# Mutating a minibinder against a Glycomyces NMP kinase

The target is the broad-specificity NMP kinase from Glycomyces.

Target sequence: MRTELAPLLAVSGAPGAGKSTVFRELVAVAEGMVVIDIDELLEEGRLLGVLIAAPEAEPIWPAYRRMWRRITDMPRRAGHPVLFFSPDTPSDVDGATAHLLLDCADEVRAGRLQARGWNLDQITLALEDAQVYRAQFEAVVYTDDAEPPEVAERVLEWAKIFAPQ

Starting binder: MSDFEKEAKKFFKRVRKLAIRIRKFFDGKDIVELFEEAIDFVIEMIVAVLDNSSSSSSSSSRRRRYRRRR

Structure prediction before any mutation:
């Protein structure tokens, strides 16, 4: 009898949610699971020279997602859950066991994006995206009410609900 | 070295870094397969871009979610 695949656990958030900080914490401390960010193979926002946020990237996304699905299936067949960070919402992440939103207050998000040099129009769109994301997730971890190690611990507590051990 | 060759070199350098970081969750055969999947992606990407060079798709929620500062 074949064992079922270990969980694929998707973590997402609109811009300014703190996704990269949480990812780095989890890479350092998570045990028994694979921690991956879909953007890990990008160089300055580019995938093989194509700016991933530009319309030109649209044709490459199906192939890129297929590659990641095949790569993440490998540890999952061996019994290792995968914690997969991406900007996608649940409708775009086929085959995930569960979905988690990283979120923060609008004021905190705006401040983070201002510090990155984002202009008002970009920040306004990000706040709108954050509202769209909130409507699509049932589970949430907040990044603005604890320090990064504690936020990462809360993500791991969520992940353990779905992973054996 | 061509611009594409430079970009491919950067891409596979990052694939190698990923493989080193997660190697304990893969056996040796799976690590080779990981690189094969990355190669297949590069080929599929080239084909997809060439096939769609004249096409304009409707905007996608993926593009909005990937609007990131560099």
């Amino acid at each position: 009898m074949r064992t079922e695949l270990a969980p694929l656990l998707a973590v997402s958030g609109a811009p300014g949610a703190g996704k990269s900080t949480v990812f780095r914490e989890l890479v350092a401390v998570a045990e028994g699971m694979v921690v991956i960010d879909i953007d890990e193979l990008l160089e300055e926002g580019r995938l093989l020279g194509v700016l991933i946020a530009a319309p030109e990237a649209e044709p490459i996304w199906p192939a890129y997602r297929r590659m990641w699905r095949r790569i993440t299936d490998m540890p999952r067949r061996a019994g290792h859950p995968v914690l997969f960070f991406s900007p996608d919402t649940p409708s775009d992440v086929d085959g995930a066991t569960a979905h988690l939103l990283l979120d923060c207050a609008d004021e905190v998000r705006a401040g983070r994006l201002q510090a990155r040099g984002w202009n008002l129009d970009q920040i306004t769109l990000a706040l709108e995206d954050a509202q769209v994301y909130r409507a699509q997730f049932e589970a949430v971890v907040y990044t603005d009410d604890a320090e990064p190690p504690e936020v990462a611990e809360r993500v791991l507590e969520w992940a353990k609900i779905f992973a054996p051990q | 070295m061509s611009d594409f060759e430079k970009e491919a070199k950067k891409f596979f350098k990052r694939v190698r870094k990923l493989a080193i970081r997660i190697r304990k969750f893969f056996d040796g055969k799976d690590i080779v397969e990981l690189f094969e999947e990355a190669i297949d992606f590069v080929i599929e990407m080239i084909v997809a871009v060439l096939d769609n060079s004249s096409s304009s798709s409707s905007s996608s929620s993926r593009r909005r979610r990937y609007r990131r500062r560099r």

Every structure and outcome here is a computational prediction, and none comes from an experiment.

## The binder's first helix and other contacts

Can the R14F, I22A, F25H, R67I mutant out-bind the starting binder, our first parent sequence?

Result: No, it is predicted to fall far short. In the parent, R14 forms a salt bridge with target E43, while I22 and F25 cover target V34. The mutant cannot be placed reliably, so losing that charge pair and nonpolar cover is only a plausible cause.

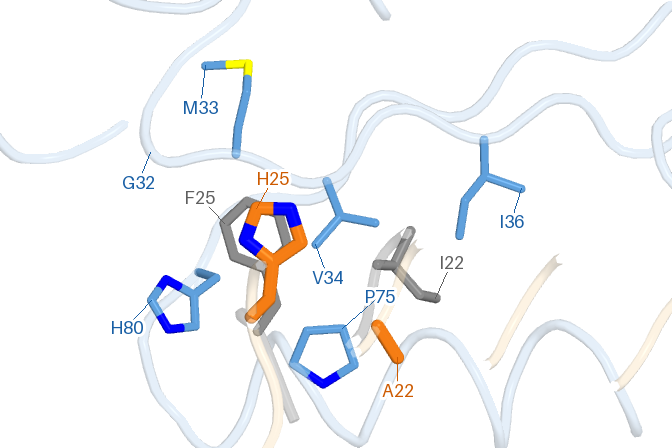
F25H and I22A overlaid on the parent's pose near target V34 and H80, with old side chains gray, new ones orange and target residues blue. The close-ups each come from a single predicted structure, whose polar contacts are dashed; a bond that most other predictions lack is treated as absent in the text.

Is the R21F, R64L mutant a stronger binder, a weaker one, or unchanged?

Result: Weaker, by prediction. Binder R21 pairs with target E40 and hydrogen-bonds to the V35 backbone. Phenylalanine can do neither and rests on target V34 instead. Binder L64 reaches target W61, but the pose shifts and binder I22 loses its contact.

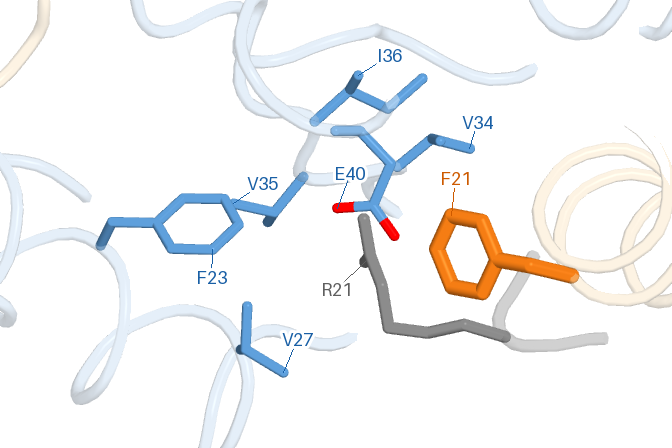
R21F near target V34, V35 and E40.

My budget covers only improvements. Does I22V, F25R, F41V, R68I qualify?

Result: It doesn't; predicted binding goes down. V22 still meets target V34, but R25 gives up target G32 and M33, and I68 cannot keep the salt bridge to target D39. Binder F41 spans target L47, A63, Y64 and M67, whereas valine reaches only M67, suggesting an underfilled patch.

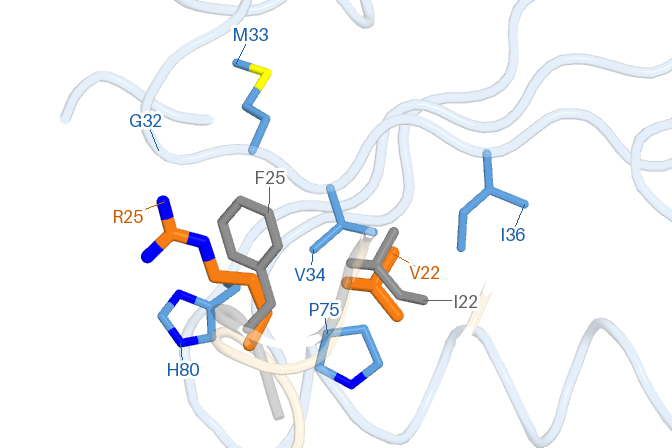
F25R and I22V near target G32, M33, V34 and H80.

If we swap in D30E, R62S, R65P and Y66P, does the binder hold on differently?

Result: Not really; the modelled hold is about the same. E30 only grazes target M74, which D30 lies against. As the pose shifts, P66 replaces R62 against target W61, so losses and gains may balance.

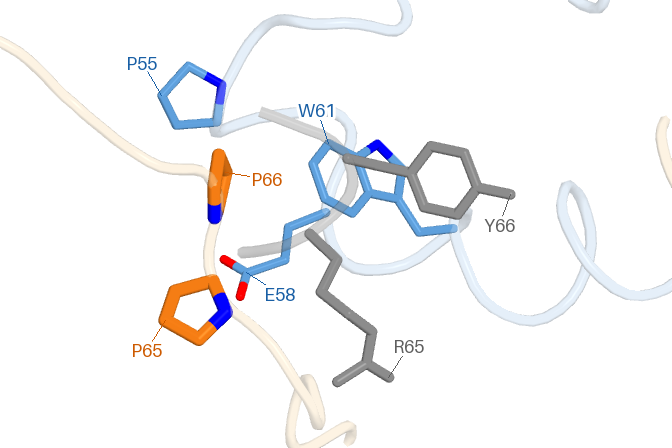
Y66P and R65P near target E58 and W61, with the parent overlaid on the new pose.

What would you expect from R14L, R21T, R64H and Y66V?

Result: Expect weaker binding, likely. L14 keeps contact with target L41 and L42, but the salt bridges from binder R14 and R21 to target E43 and E40 disappear. New contacts in the shifted pose, including binder K10 with target E43, apparently fail to compensate.

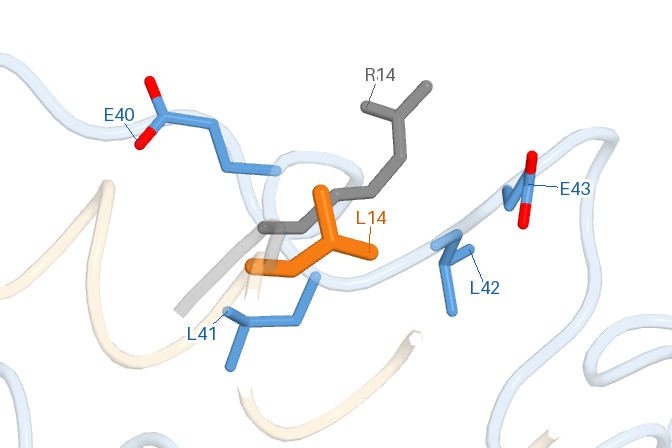
R14L beside target E40, L41, L42 and E43.

## The second helix and its surroundings

Do F41D, E44W, N52M and R62W make the binder less sticky?

Result: Yes, less sticky in the model. D41 trades phenylalanine's broad nonpolar contact for a salt bridge to target R66, formerly the partner of binder E44. The pose moves, and the other mutated positions lose steady contact. Charge probably suits the patch under position 41 poorly, though that mutation is not tested alone.

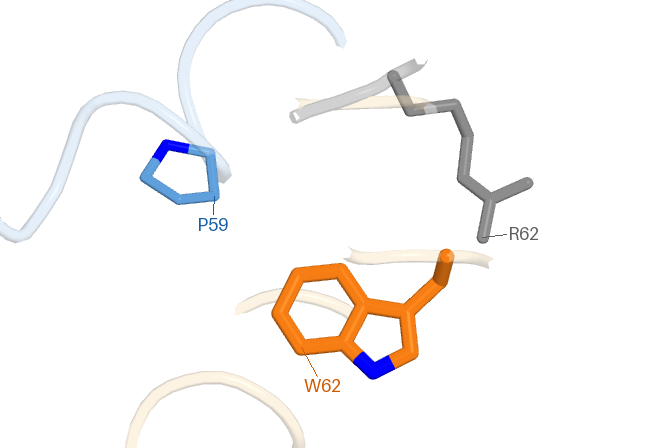
R62W near target P59, with the parent overlaid on the new pose.

Can the E37A, V49F mutant out-bind the parent sequence?

Result: Yes, it is predicted to. Binder V49 barely reaches target I60, while the larger F49 covers both V50 and I60. A37 still touches target R70, whose salt bridge passes to binder D40. Added nonpolar contact with a preserved charge pair may explain the gain. Both mutations enter the parent sequence.

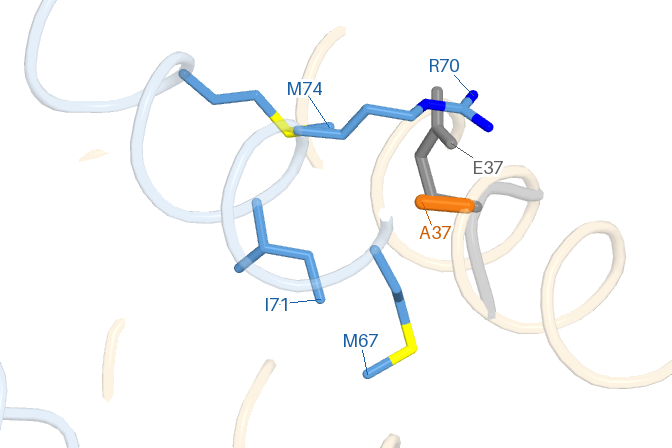
E37A near target M67, R70 and I71.

Which bin fits V15I with F49I: stronger, weaker or no change?

Result: No change is predicted. I15 meets target L41 as valine does, and I49 keeps target I60 but loses V50. An aromatic ring at 49 therefore seems optional, at least alongside I15.

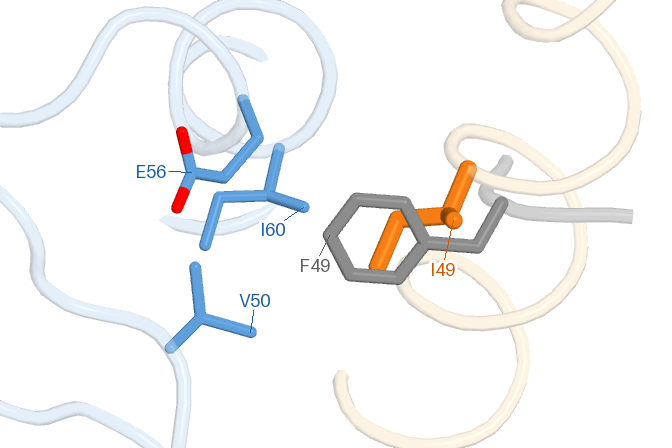
F49I near target V50 and I60.

## The tail, alongside both helices

Does L18M, S59D, R65Y, Y66P earn a place in a budget for improvements?

Result: It doesn't; computed binding is flat. M18 keeps target W68 and exchanges L41 for E40. In the binder's tail, Y65 loses the salt bridge to target D92 and P66 retains only target A53, hinting that these tail contacts matter little.

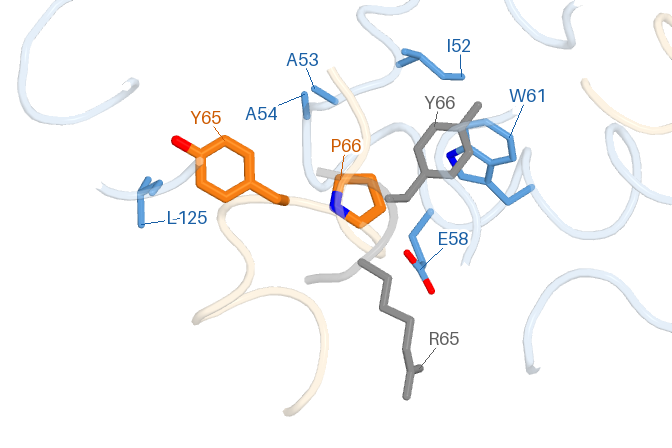
Y66P and R65Y near target A53, W61 and L125, with the parent overlaid on the new pose.

With Y66P and R70Q swapped in, does the grip change?

Result: Not really, the model says. Proline gives up most of tyrosine's contact with target I52, A53 and W61. Binder Q70 loses a backbone hydrogen bond to target R116, but also removes a positive charge beside that arginine.

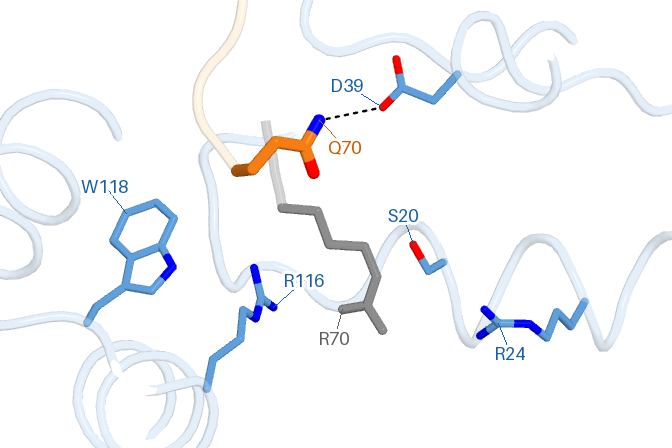
Binder R70Q near target R116 and W118.

What should we expect from L34E, R67M, R68K and R70L?

Result: Expect weaker binding, probably. Binder L34 lies against target I71; glutamate instead meets M74 and pairs with R77. The binder shifts, its D30 and E33 leave target M74, and the mutated tail residues make no stable contact. Putting charge at a nonpolar site is a reasonable suspect.

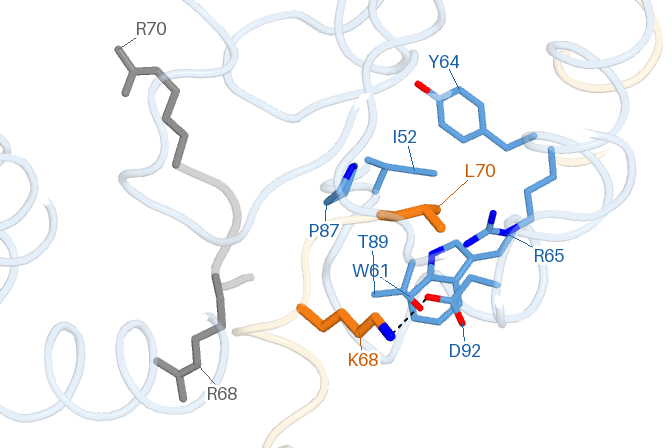
Binder R68K and R70L near target W61, Y64 and P87, with the parent overlaid on the new pose.

Is the D40T, R62F mutant less sticky?

Result: No, it is predicted to be about equally sticky. T40 loses the salt bridge to target R70. F62 keeps target W61 and loses the pairing with D92, but sits against target R65 without arginine's like charge. These effects may cancel.

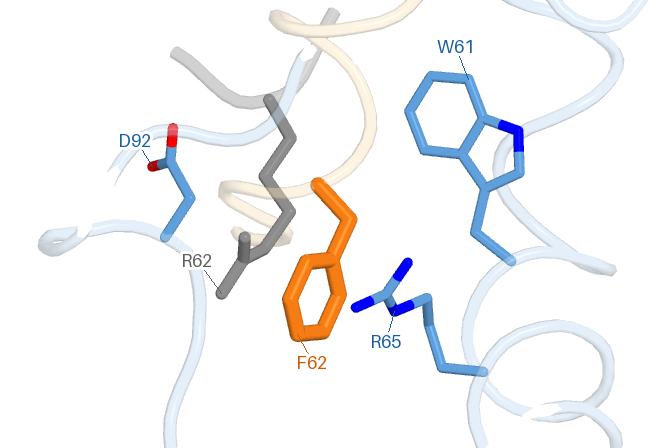
R62F near target W61, R65 and D92, with the parent overlaid on the new pose.

Can E7S with A8M out-bind the parent sequence?

Result: No, the prediction is a tie. The shorter S7 loses the hydrogen bond to the backbone of target G49. M8 makes fuller contact with target L48 than alanine does, perhaps making up the difference.

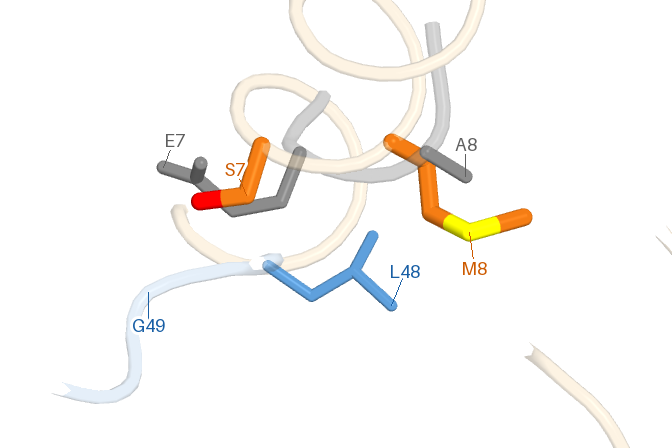
E7S and A8M beside target L48 and G49.

Does F49Y with Y66W sort as stronger, weaker or unchanged?

Result: Unchanged, as computed. Y49 keeps target V50 but loses I60. W66 spreads across target I38, I52, W61, Y64 and R65, yet the mutant gains nothing overall despite this wider footprint.

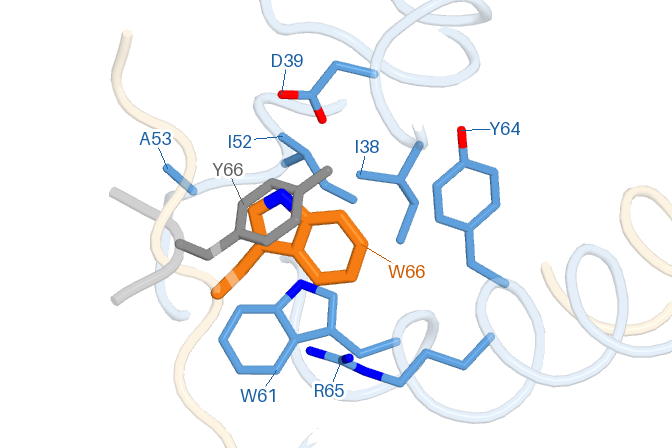
Binder Y66W near target I52, W61 and Y64.

If I can fund only better binders, does R62S, R65A, R68S, R69A qualify?

Result: It doesn't; predicted binding stays level. The salt bridges to target D92 vanish, while S62 hydrogen-bonds to target E58 and A65 meets target W61. These tail arginines appear replaceable.

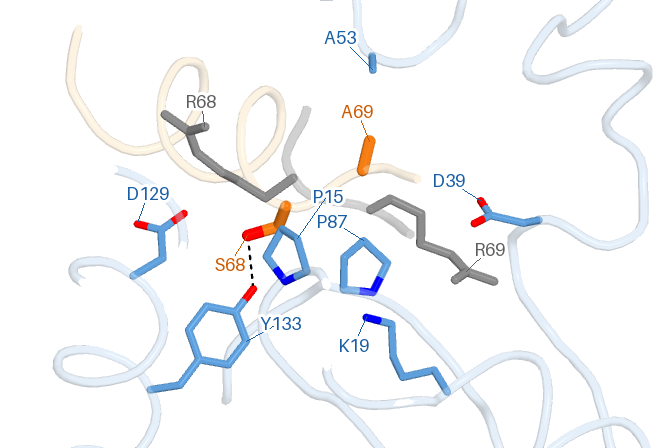
R68S and R69A near target P15, A53 and P87.

## Along the second helix

Does the binder become less sticky with D30E, L34F, I46A and L50Y?

Result: No, it is predicted to become stickier. The longer E30 adds a salt bridge to target R77, and F34 covers target M74 as well as I71. Y50 gains a hydrogen bond to the backbone of target L48, while position 46 has no stable contact before or after. D30E also appears in an earlier tie, and no single mutation can take the credit. All four enter the parent sequence.

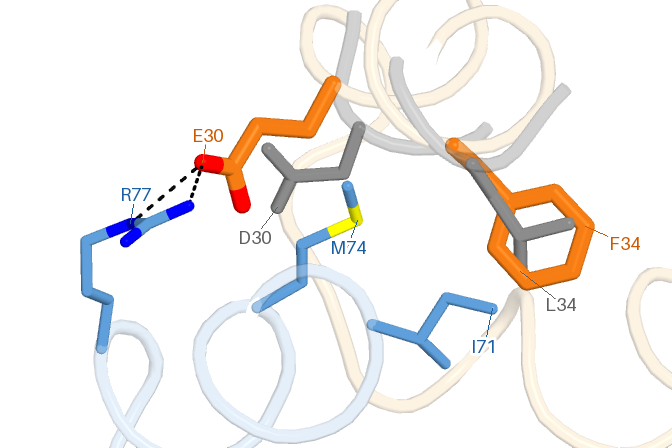
D30E and L34F near target I71, M74 and R77.

If we swap in S2I and M45T, is the hold any different?

Result: Not really; it is modelled as much the same. T45 keeps target L48 and I60 but loses V50. New contacts from binder I2 to target G49 and binder F4 to target L48 may offset that. Neither mutation is carried forward.

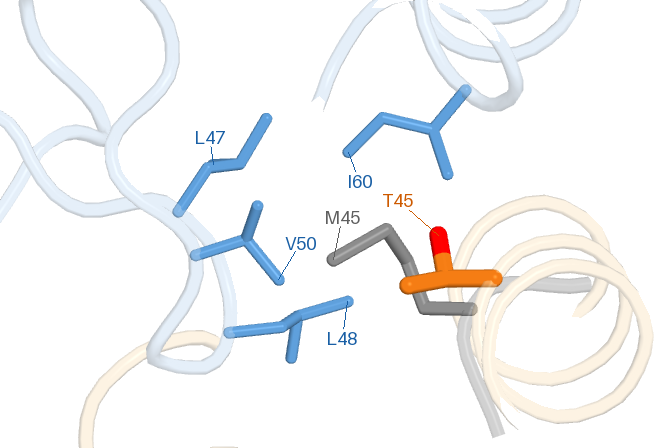
M45T near target L48, V50 and I60.

## The whole interface

The best design carries D30E, L34F, E37A, I46A, V49F and L50Y. It is predicted to bind better than the start, with a confidently modelled interface.

Final sequence: MSDFEKEAKKFFKRVRKLAIRIRKFFDGKEIVEFFEAAIDFVIEMAVAFYDNSSSSSSSSSRRRRYRRRR

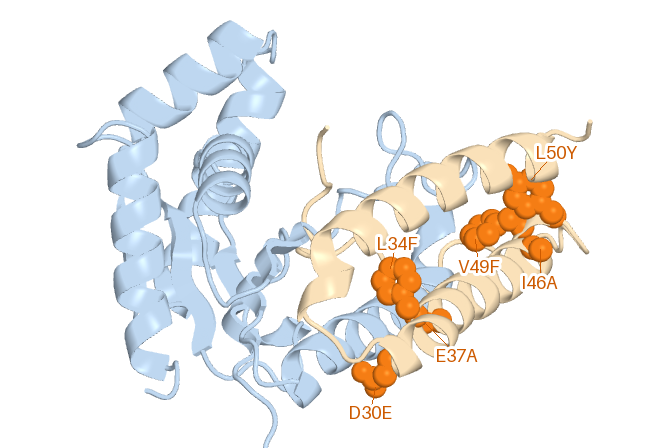
The final complex, with the target pale blue, the binder pale orange and side chains that differ from the start as orange spheres.

On the binder's first helix, the predictions favor arginines at 14 and 21, facing target E43 and E40. They also favor nonpolar side chains at 11, 15, 18, 22 and 25, against target residues including L41, W68 and V34.

On the second helix, they favor a large hydrophobic residue at 41, phenylalanine at 34, and phenylalanine, isoleucine or tyrosine at 49. The best design adds a hydrogen-bonding tyrosine at 50 and sets acidic residues at 30, 33, 40 and 44 opposite target R77, R70 and R66.

The predictions argue against replacing binder R14, R21 or F25, shrinking F41, or putting an acid at 34 or 41, although each warning comes from mutations made in combination. Mutations confined to the tail leave predicted binding about the same, suggesting that the helices carry the interface.